# A minibinder on the surface of a barrel-like domain

The surface covered by this binder is a patchwork of strands, loops and a little helix, where aromatic and aliphatic side chains sit among charged ones. It belongs to an allene oxide cyclase barrel-like domain-containing protein from Frankiaceae. The binder, 70 residues long, meets it mainly through its first helix, helped by nearby loops and its first strand.

Target sequence: MPHPVSGTNTECLALAIAAPQAVLDEKVNVEYRQFFIKDEGFWEAEETPEPEGPAEGEFLSTGPDWIVVVSGAEYHVAAVRIEAWTAAPDRQGDDWELSTDFKFTCTTGELGVETLTTGPASEERITIGPPGKYYGRAYSKGRDEAAGQFADRDEIDEGTEQYLIQFWPA

Starting binder: LSDDRIVINRVITKLFKKNRDAKFKVLKIDLDENDIAEMILFEIDTGKKYELRVKKLDKGVEILKYVEIN

A model of the two together, with the target as the first chain:
């Protein structure tokens, strides 16, 4: 990866912040227009507070230990990338169609991507850091493309709807 | 997210708190104007079907009926 010609320690630290410390890429079955990101502590709690519903025009809701993501379509396979950062990343370019900032609190810091009714997207997990509070930024694209595919062919190609969800310590 | 999708989430989440490994298919949901939903669930690994009647609340759901059928 190229970096500035500056020889200062500050320049080296800035380049280290220019990449996430961990990444998880998943394909997830969207079911009933939903998929989830859950902290492993979700399963240890007897009760889980209701997530705040998405604000108008937004596509996710957060609660302690979980995030509900609202898809543009009922049933299909979406692509999801989760990134763990040590500090706020630069905002992504215009390729993304929607974006939103969020706050998230987690019990373990170990997250997985989950379907609504048929289990996890995979057995893989991402550690975003220690238990505690996080800021996040989520991006979505491909909603209109997926809708067009469904209207034309009554099915949606895998990975047409895509998400990038980034976390960093609050 | 429509009201019936919210009800599905709330019901399934309650069931997963009892058994994390359970897997379901929602065969039917019919939510009326009084926030009462009639549901049929199929539990994939057991082949069992359940009939549910639930009340959608401002937060959560109240399960009014939960019986195995066939």

Every structure and binding effect described here is computed, not measured. Each design is made from the best one so far, called the parent, and is compared with it. Swaps always refer to binder residues.

## The first helix and the strand beyond it

Would Thr13Leu together with Phe24Tyr be expected to raise or lower binding?

Prediction: Lower it sharply. Thr13, in the binder's first helix, only grazes target Phe42 and Trp66, whereas leucine rests against both and against Thr48. Earlier in the chain, however, binder Leu1, Arg5 and Asn9 lose contacts with target Val70, Gln34 and Phe36, respectively. Tyr24 keeps the strand's hydrogen bonds to target Thr117. The bulkier leucine may shift the helix, but this pair alone cannot assign blame.

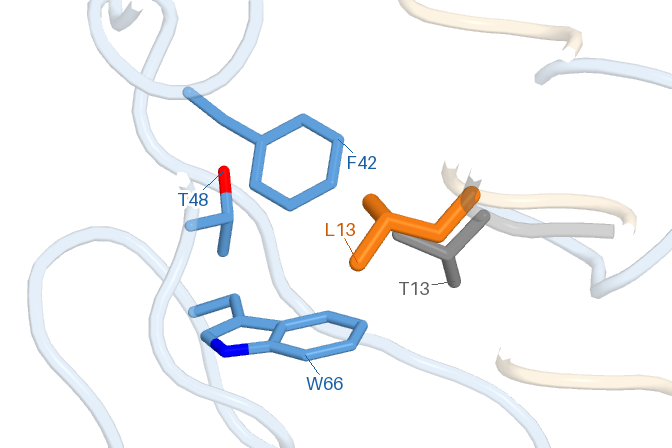
Thr13Leu beside target Phe42, Thr48 and Trp66, with the old side chain gray, the new one orange and target residues blue. Dashes in these pictures mark polar contacts in a single prediction; some don't hold up in repeat predictions, and the text doesn't count them.

Might Phe24Tyr on its own bind more poorly?

Prediction: No; binding should be similar. Either residue hydrogen-bonds to target Thr117 through its backbone, which an extra ring hydroxyl need not disturb. This points to Thr13Leu as the likely source of the previous loss. The starting binder remains the parent.

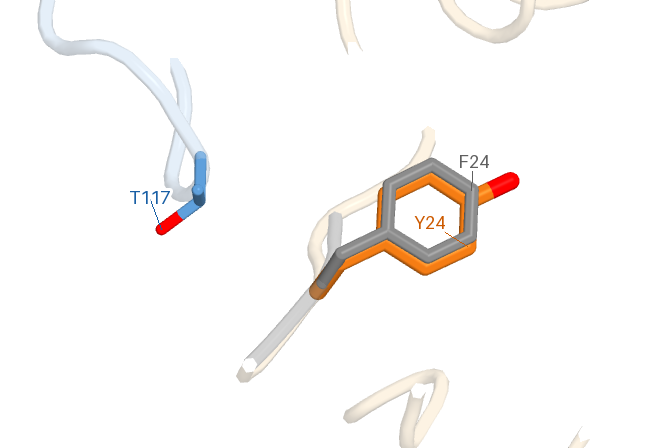
Phe24Tyr with target Thr117.

Should we prioritize Arg5Glu with Ile6Thr when choosing binders to make?

Prediction: Yes; computed binding rises. Near the start of the helix, Arg5 forms a salt bridge with target Glu74. Glutamate pairs with target Arg33 instead and keeps the contact with Tyr32, although it now lies near the like charge of Glu74. Neither residue at position 6 touches the target steadily. Farther along, binder Lys17 gains a hydrogen bond to the backbone of target Glu47, while binder Phe16 loses steady contact. The new charge pairing may help, but neither swap is tested alone. Both are carried forward.

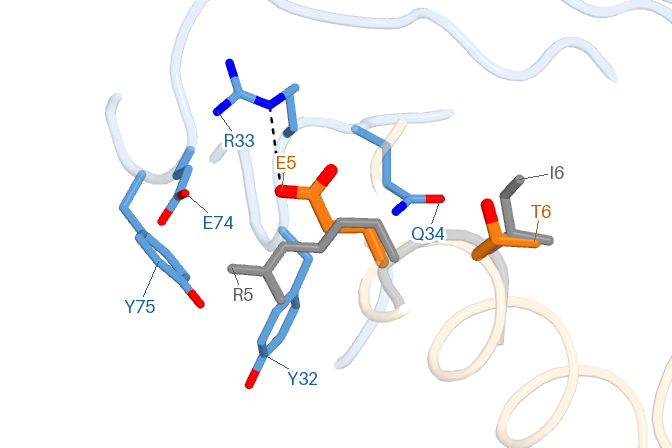
Arg5Glu and Ile6Thr with target Tyr32, Arg33, Gln34 and Glu74.

## Along the helix and its flanking loops

Would Lys17Leu hurt how this binder sticks?

Prediction: Yes, it is expected to hurt. Late in the helix, Lys17 hydrogen-bonds to target Thr48 and to the backbone of Phe42, Ala45 and Glu47. Leucine still touches Phe42, Glu47 and Thr48, but its side chain cannot donate hydrogen bonds. Nonpolar contact seems a poor substitute here, and lysine stays.

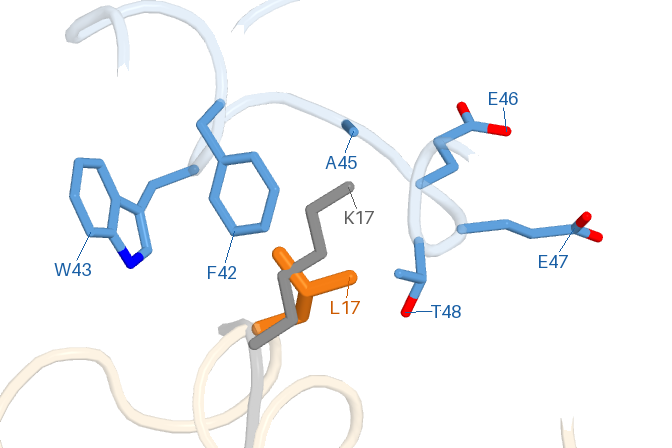
Lys17Leu beside target Phe42, Ala45, Glu47 and Thr48.

For binding, is Ile8Val an upgrade or a downgrade?

Prediction: Neither; the modelled move is sideways. Ile8 leans from the helix onto target Tyr32. Valine, one carbon smaller, keeps that contact and also touches target Leu116. Either branched, nonpolar side chain appears adequate, and the parent keeps isoleucine.

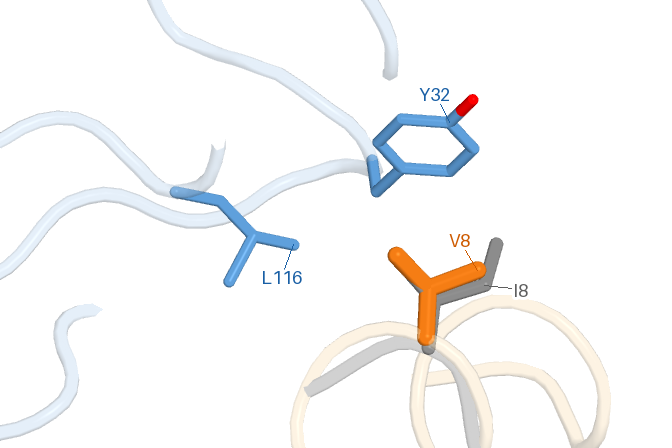
Ile8Val with target Tyr32 and Leu116.

Does Leu1Ile with Arg20Leu strengthen, weaken or preserve binding?

Prediction: Weakens it greatly, by this estimate. At the binder's N-terminus, isoleucine retains leucine's contacts with target Gln34 and Val70 but loses Arg33. In the loop after the helix, Leu20 still touches target Trp43 but gives up arginine's salt bridge to Glu40. Removing the like-charge encounter with target Arg125 evidently does not compensate. The lost bridge is a plausible cause, though the swaps are not separated, and neither is kept.

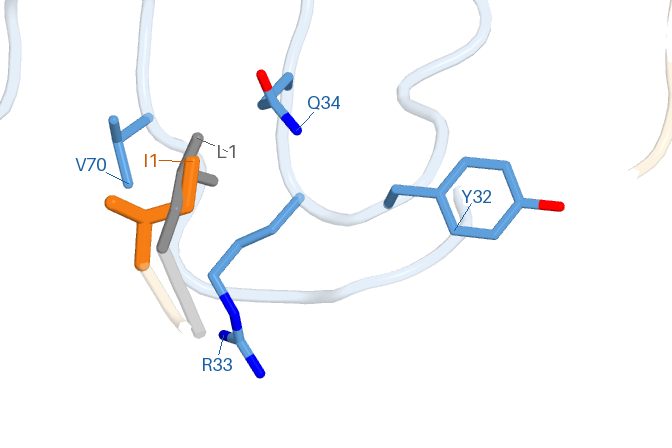
Leu1Ile near target Arg33, Gln34 and Val70.

Would Arg10Tyr be expected to raise or lower binding?

Prediction: Lower it, by a wide margin. Arg10, midway along the helix, lies against Glu50 in a target loop and forms a salt bridge with it. Tyrosine preserves the touch but has no positive charge. Because this swap comes alone, it gives good reason to infer that the charge pairing matters. Arginine stays.

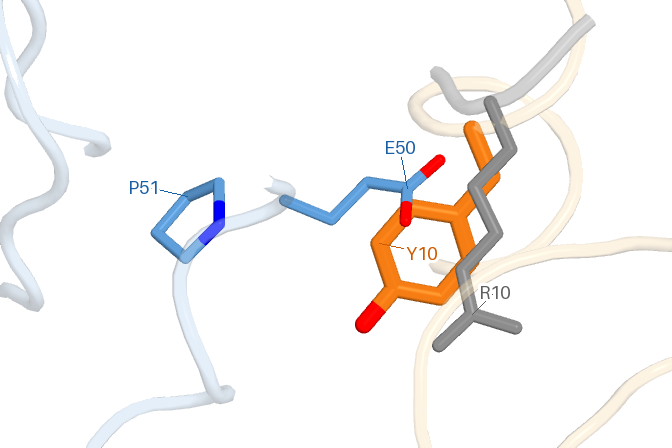
Arg10Tyr with target Glu50 and Pro51.

Might the Phe16Arg variant bind more poorly?

Prediction: No; it should bind better. In the parent, Phe16 sits late in the helix without steady target contact. Arginine reaches target Trp43, forms a salt bridge with Glu114 and hydrogen-bonds to the backbone of Thr115 and Leu116. Its long stem and charged tip appear to suit this mixed surface, despite the positive charge of target Lys38 nearby. Arg16 joins the parent.

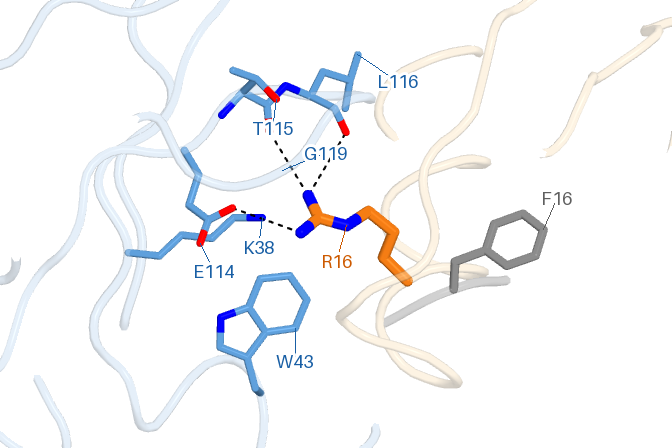
Phe16Arg among target Lys38, Trp43, Glu114, Thr115 and Leu116.

Does Thr13Ser with Lys17Phe deserve priority among binders to make?

Prediction: No; computed binding falls steeply. Thr13 now nestles against target Phe42 and Trp66, while the smaller serine merely brushes Leu116. Phe17 lies along the target loop from Ala45 to Pro49 without lysine's hydrogen bonds, echoing Lys17Leu. Binder Arg10 also loses its salt bridge to target Glu50. Any of these losses could contribute, and both swaps are dropped.

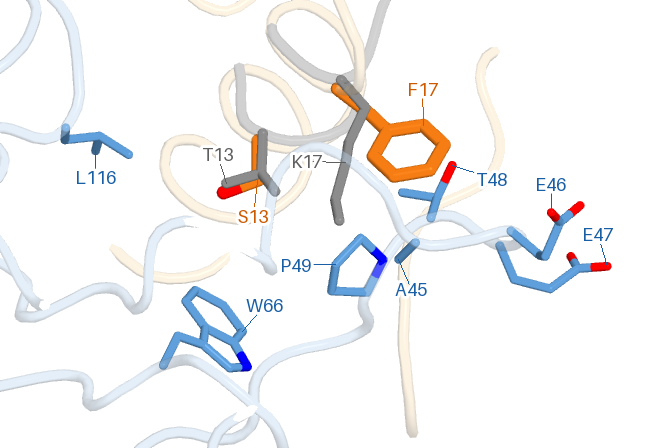
Thr13Ser and Lys17Phe with target Ala45, Glu47, Thr48, Pro49, Trp66 and Leu116.

## The strand edge and the middle of the helix

Would Phe24Tyr hurt binding in the current parent?

Prediction: No, likely no real effect. The hydrogen bonds between the binder's backbone and target Thr117 persist as before, so the intervening helix swaps do not seem to alter what this position tolerates. Phenylalanine stays.

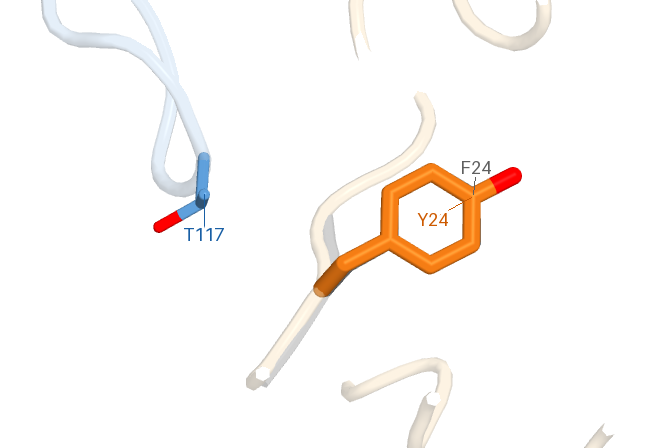
Phe24Tyr beside target Thr117.

Is Asn9Gln an upgrade or a downgrade for binding?

Prediction: An expected upgrade. Both amides extend from the helix to hydrogen-bond with target Gln34 and lie against Phe36 and Leu116. Elsewhere, binder Lys17 trades its hydrogen bond to target Thr48 for simple contact. These contacts do not explain the gain, though glutamine's extra methylene may allow a more comfortable reach. Gln9 is carried forward.

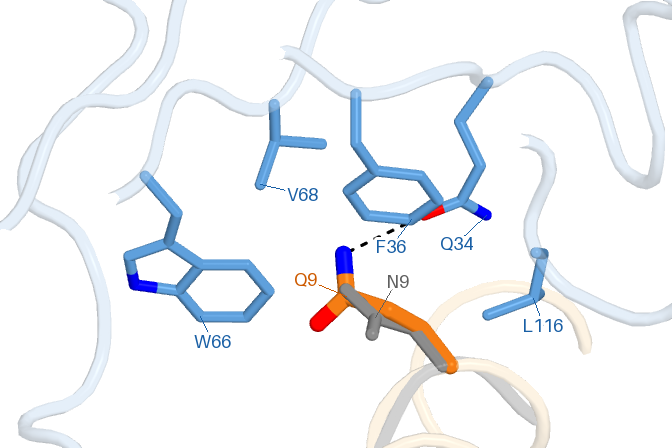
Asn9Gln with target Gln34, Phe36 and Leu116.

What is our best estimate for Ile12Leu with Phe24Trp: stronger, weaker or preserved binding?

Prediction: Preserved, by this estimate. Leucine covers target Leu116 and Thr117 from the helix, just as isoleucine does. Trp24 keeps the backbone-to-backbone hydrogen bond with target Thr117, although phenylalanine's additional bond to that residue disappears. The main contacts survive, and the parent is unchanged.

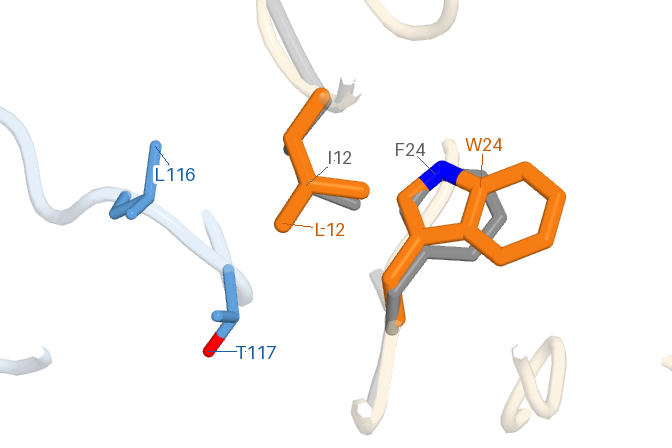
Ile12Leu and Phe24Trp with target Leu116 and Thr117.

Would Gln9Arg be expected to raise or lower binding?

Prediction: Neither; it would likely leave binding unchanged. Arginine retains glutamine's contacts, reaches target Pro51 and Val68, and forms a salt bridge with Glu50. Meanwhile, binder Arg10 no longer lies as snugly against Glu50, and binder Arg16 loses its hydrogen bond to the backbone of target Thr115. Gains and losses may cancel. Glutamine stays.

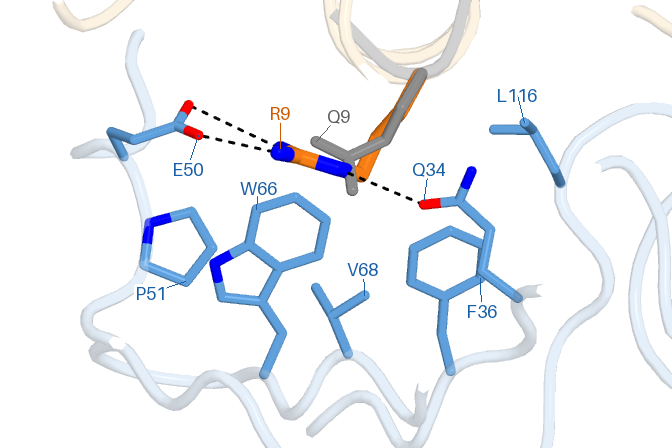
Gln9Arg among target Gln34, Phe36, Glu50, Pro51, Val68 and Leu116.

## The ends of the helix and the turn into the strand

Might Glu5Tyr with Arg16Leu bind more poorly?

Prediction: No; similar binding is expected. Tyr5 gives up the salt bridge to target Arg33, but escapes the like charge of Glu74 and hydrogen-bonds to Glu74 and Tyr75. Leu16 keeps contact with target Trp43 while losing arginine's bonds to Glu114 and Thr115. One swap may offset the other, or touching Trp43 may supply much of the benefit at position 16. The pair cannot settle this and is not kept.

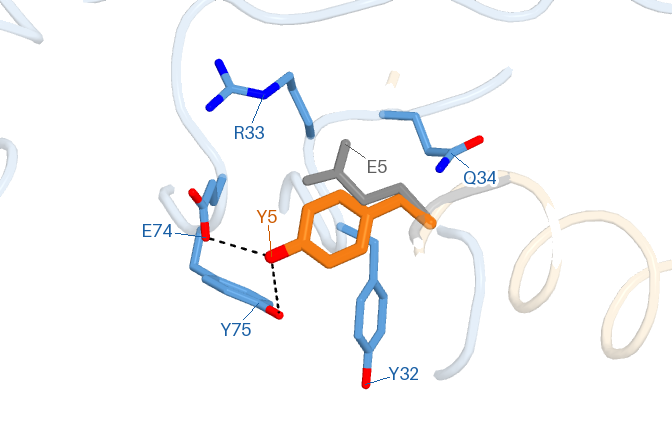
Glu5Tyr with target Tyr32, Arg33, Glu74 and Tyr75.

Should we prioritize Phe24Trp by itself?

Prediction: No particular reason; modelled binding is about the same. Tryptophan again keeps only the backbone-to-backbone link with target Thr117. That link is common to all the aromatic residues tried here, which suggests it matters more than the choice of ring. The parent retains Phe24.

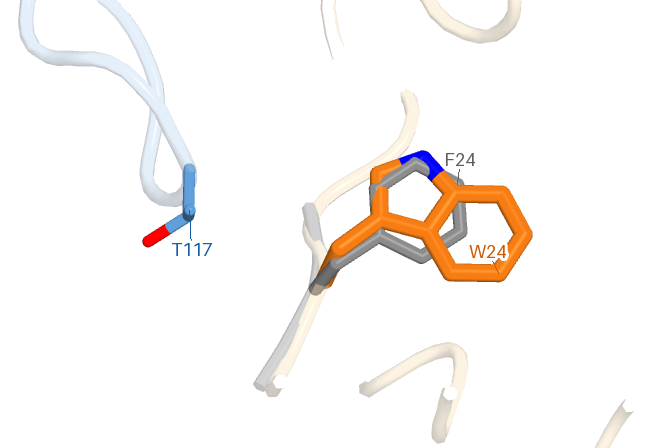
Phe24Trp beside target Thr117.

Would Ala22His hurt how the binder sticks?

Prediction: Yes, it is predicted to hurt. In the loop leading to the strand, both alanine and histidine make only glancing contact with target Thr117. Binder Arg16 loses its hydrogen bond to target Thr115, while binder Lys17 and Arg20 gain polar contacts with target Thr48 and Glu114, respectively. The contacts offer no clear explanation; perhaps the larger side chain disturbs the loop. Alanine stays.

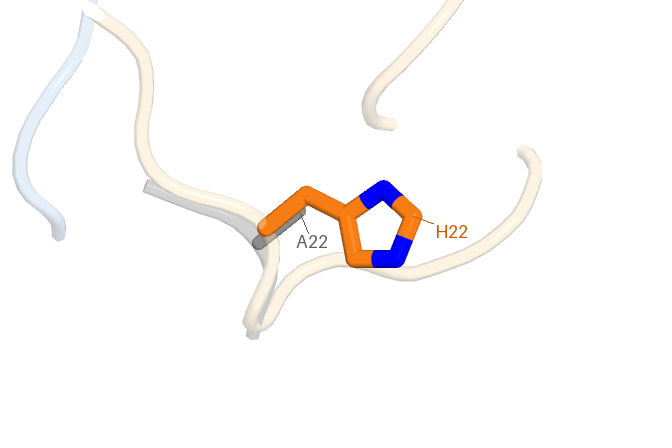
Ala22His, with no target residue close enough to be drawn.

## The whole interface

The best design carries Arg5Glu, Ile6Thr, Asn9Gln and Phe16Arg. It is predicted to bind far better than the starting binder, with a confidently modelled interface.

Final binder: LSDDETVIQRVITKLRKKNRDAKFKVLKIDLDENDIAEMILFEIDTGKKYELRVKKLDKGVEILKYVEIN

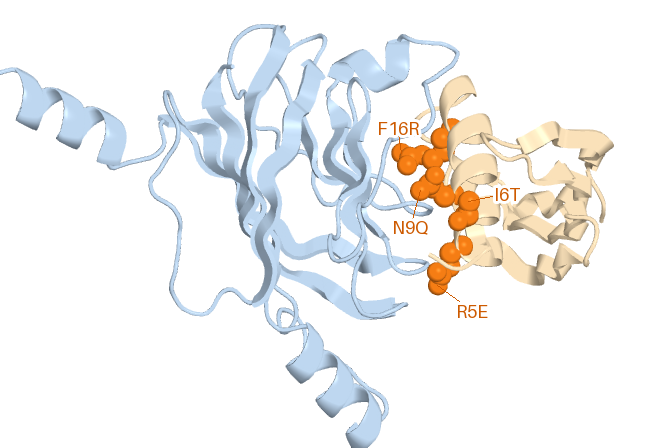
The final complex, with the target pale blue, the binder pale orange and side chains that differ from the start as orange spheres.

What does this target want? The predictions favor a helix that combines nonpolar contact with well-placed polar tips. Binder Arg10 should keep its positive charge beside target Glu50, and Lys17 its hydrogen bonds to the backbone of target Phe42 and Ala45. Position 9 favors a long polar side chain, glutamine or arginine, reaching target Gln34. At position 16, arginine is favored over phenylalanine beside target Trp43 and Glu114. Glu5, facing target Arg33, is favored together with Thr6, although the combination of Tyr5 and Leu16 does about as well as Glu5 and Arg16.

Binder positions 8 and 12 accept similar aliphatic side chains against target Tyr32 and Leu116, and position 24 accepts any aromatic tried while its backbone pairs with target Thr117. The predictions argue against tyrosine at 10, nonpolar replacements at 17 and histidine at 22. More tentatively, since the evidence comes from paired swaps, they favor leaving Leu1, Thr13 and Arg20 as they are.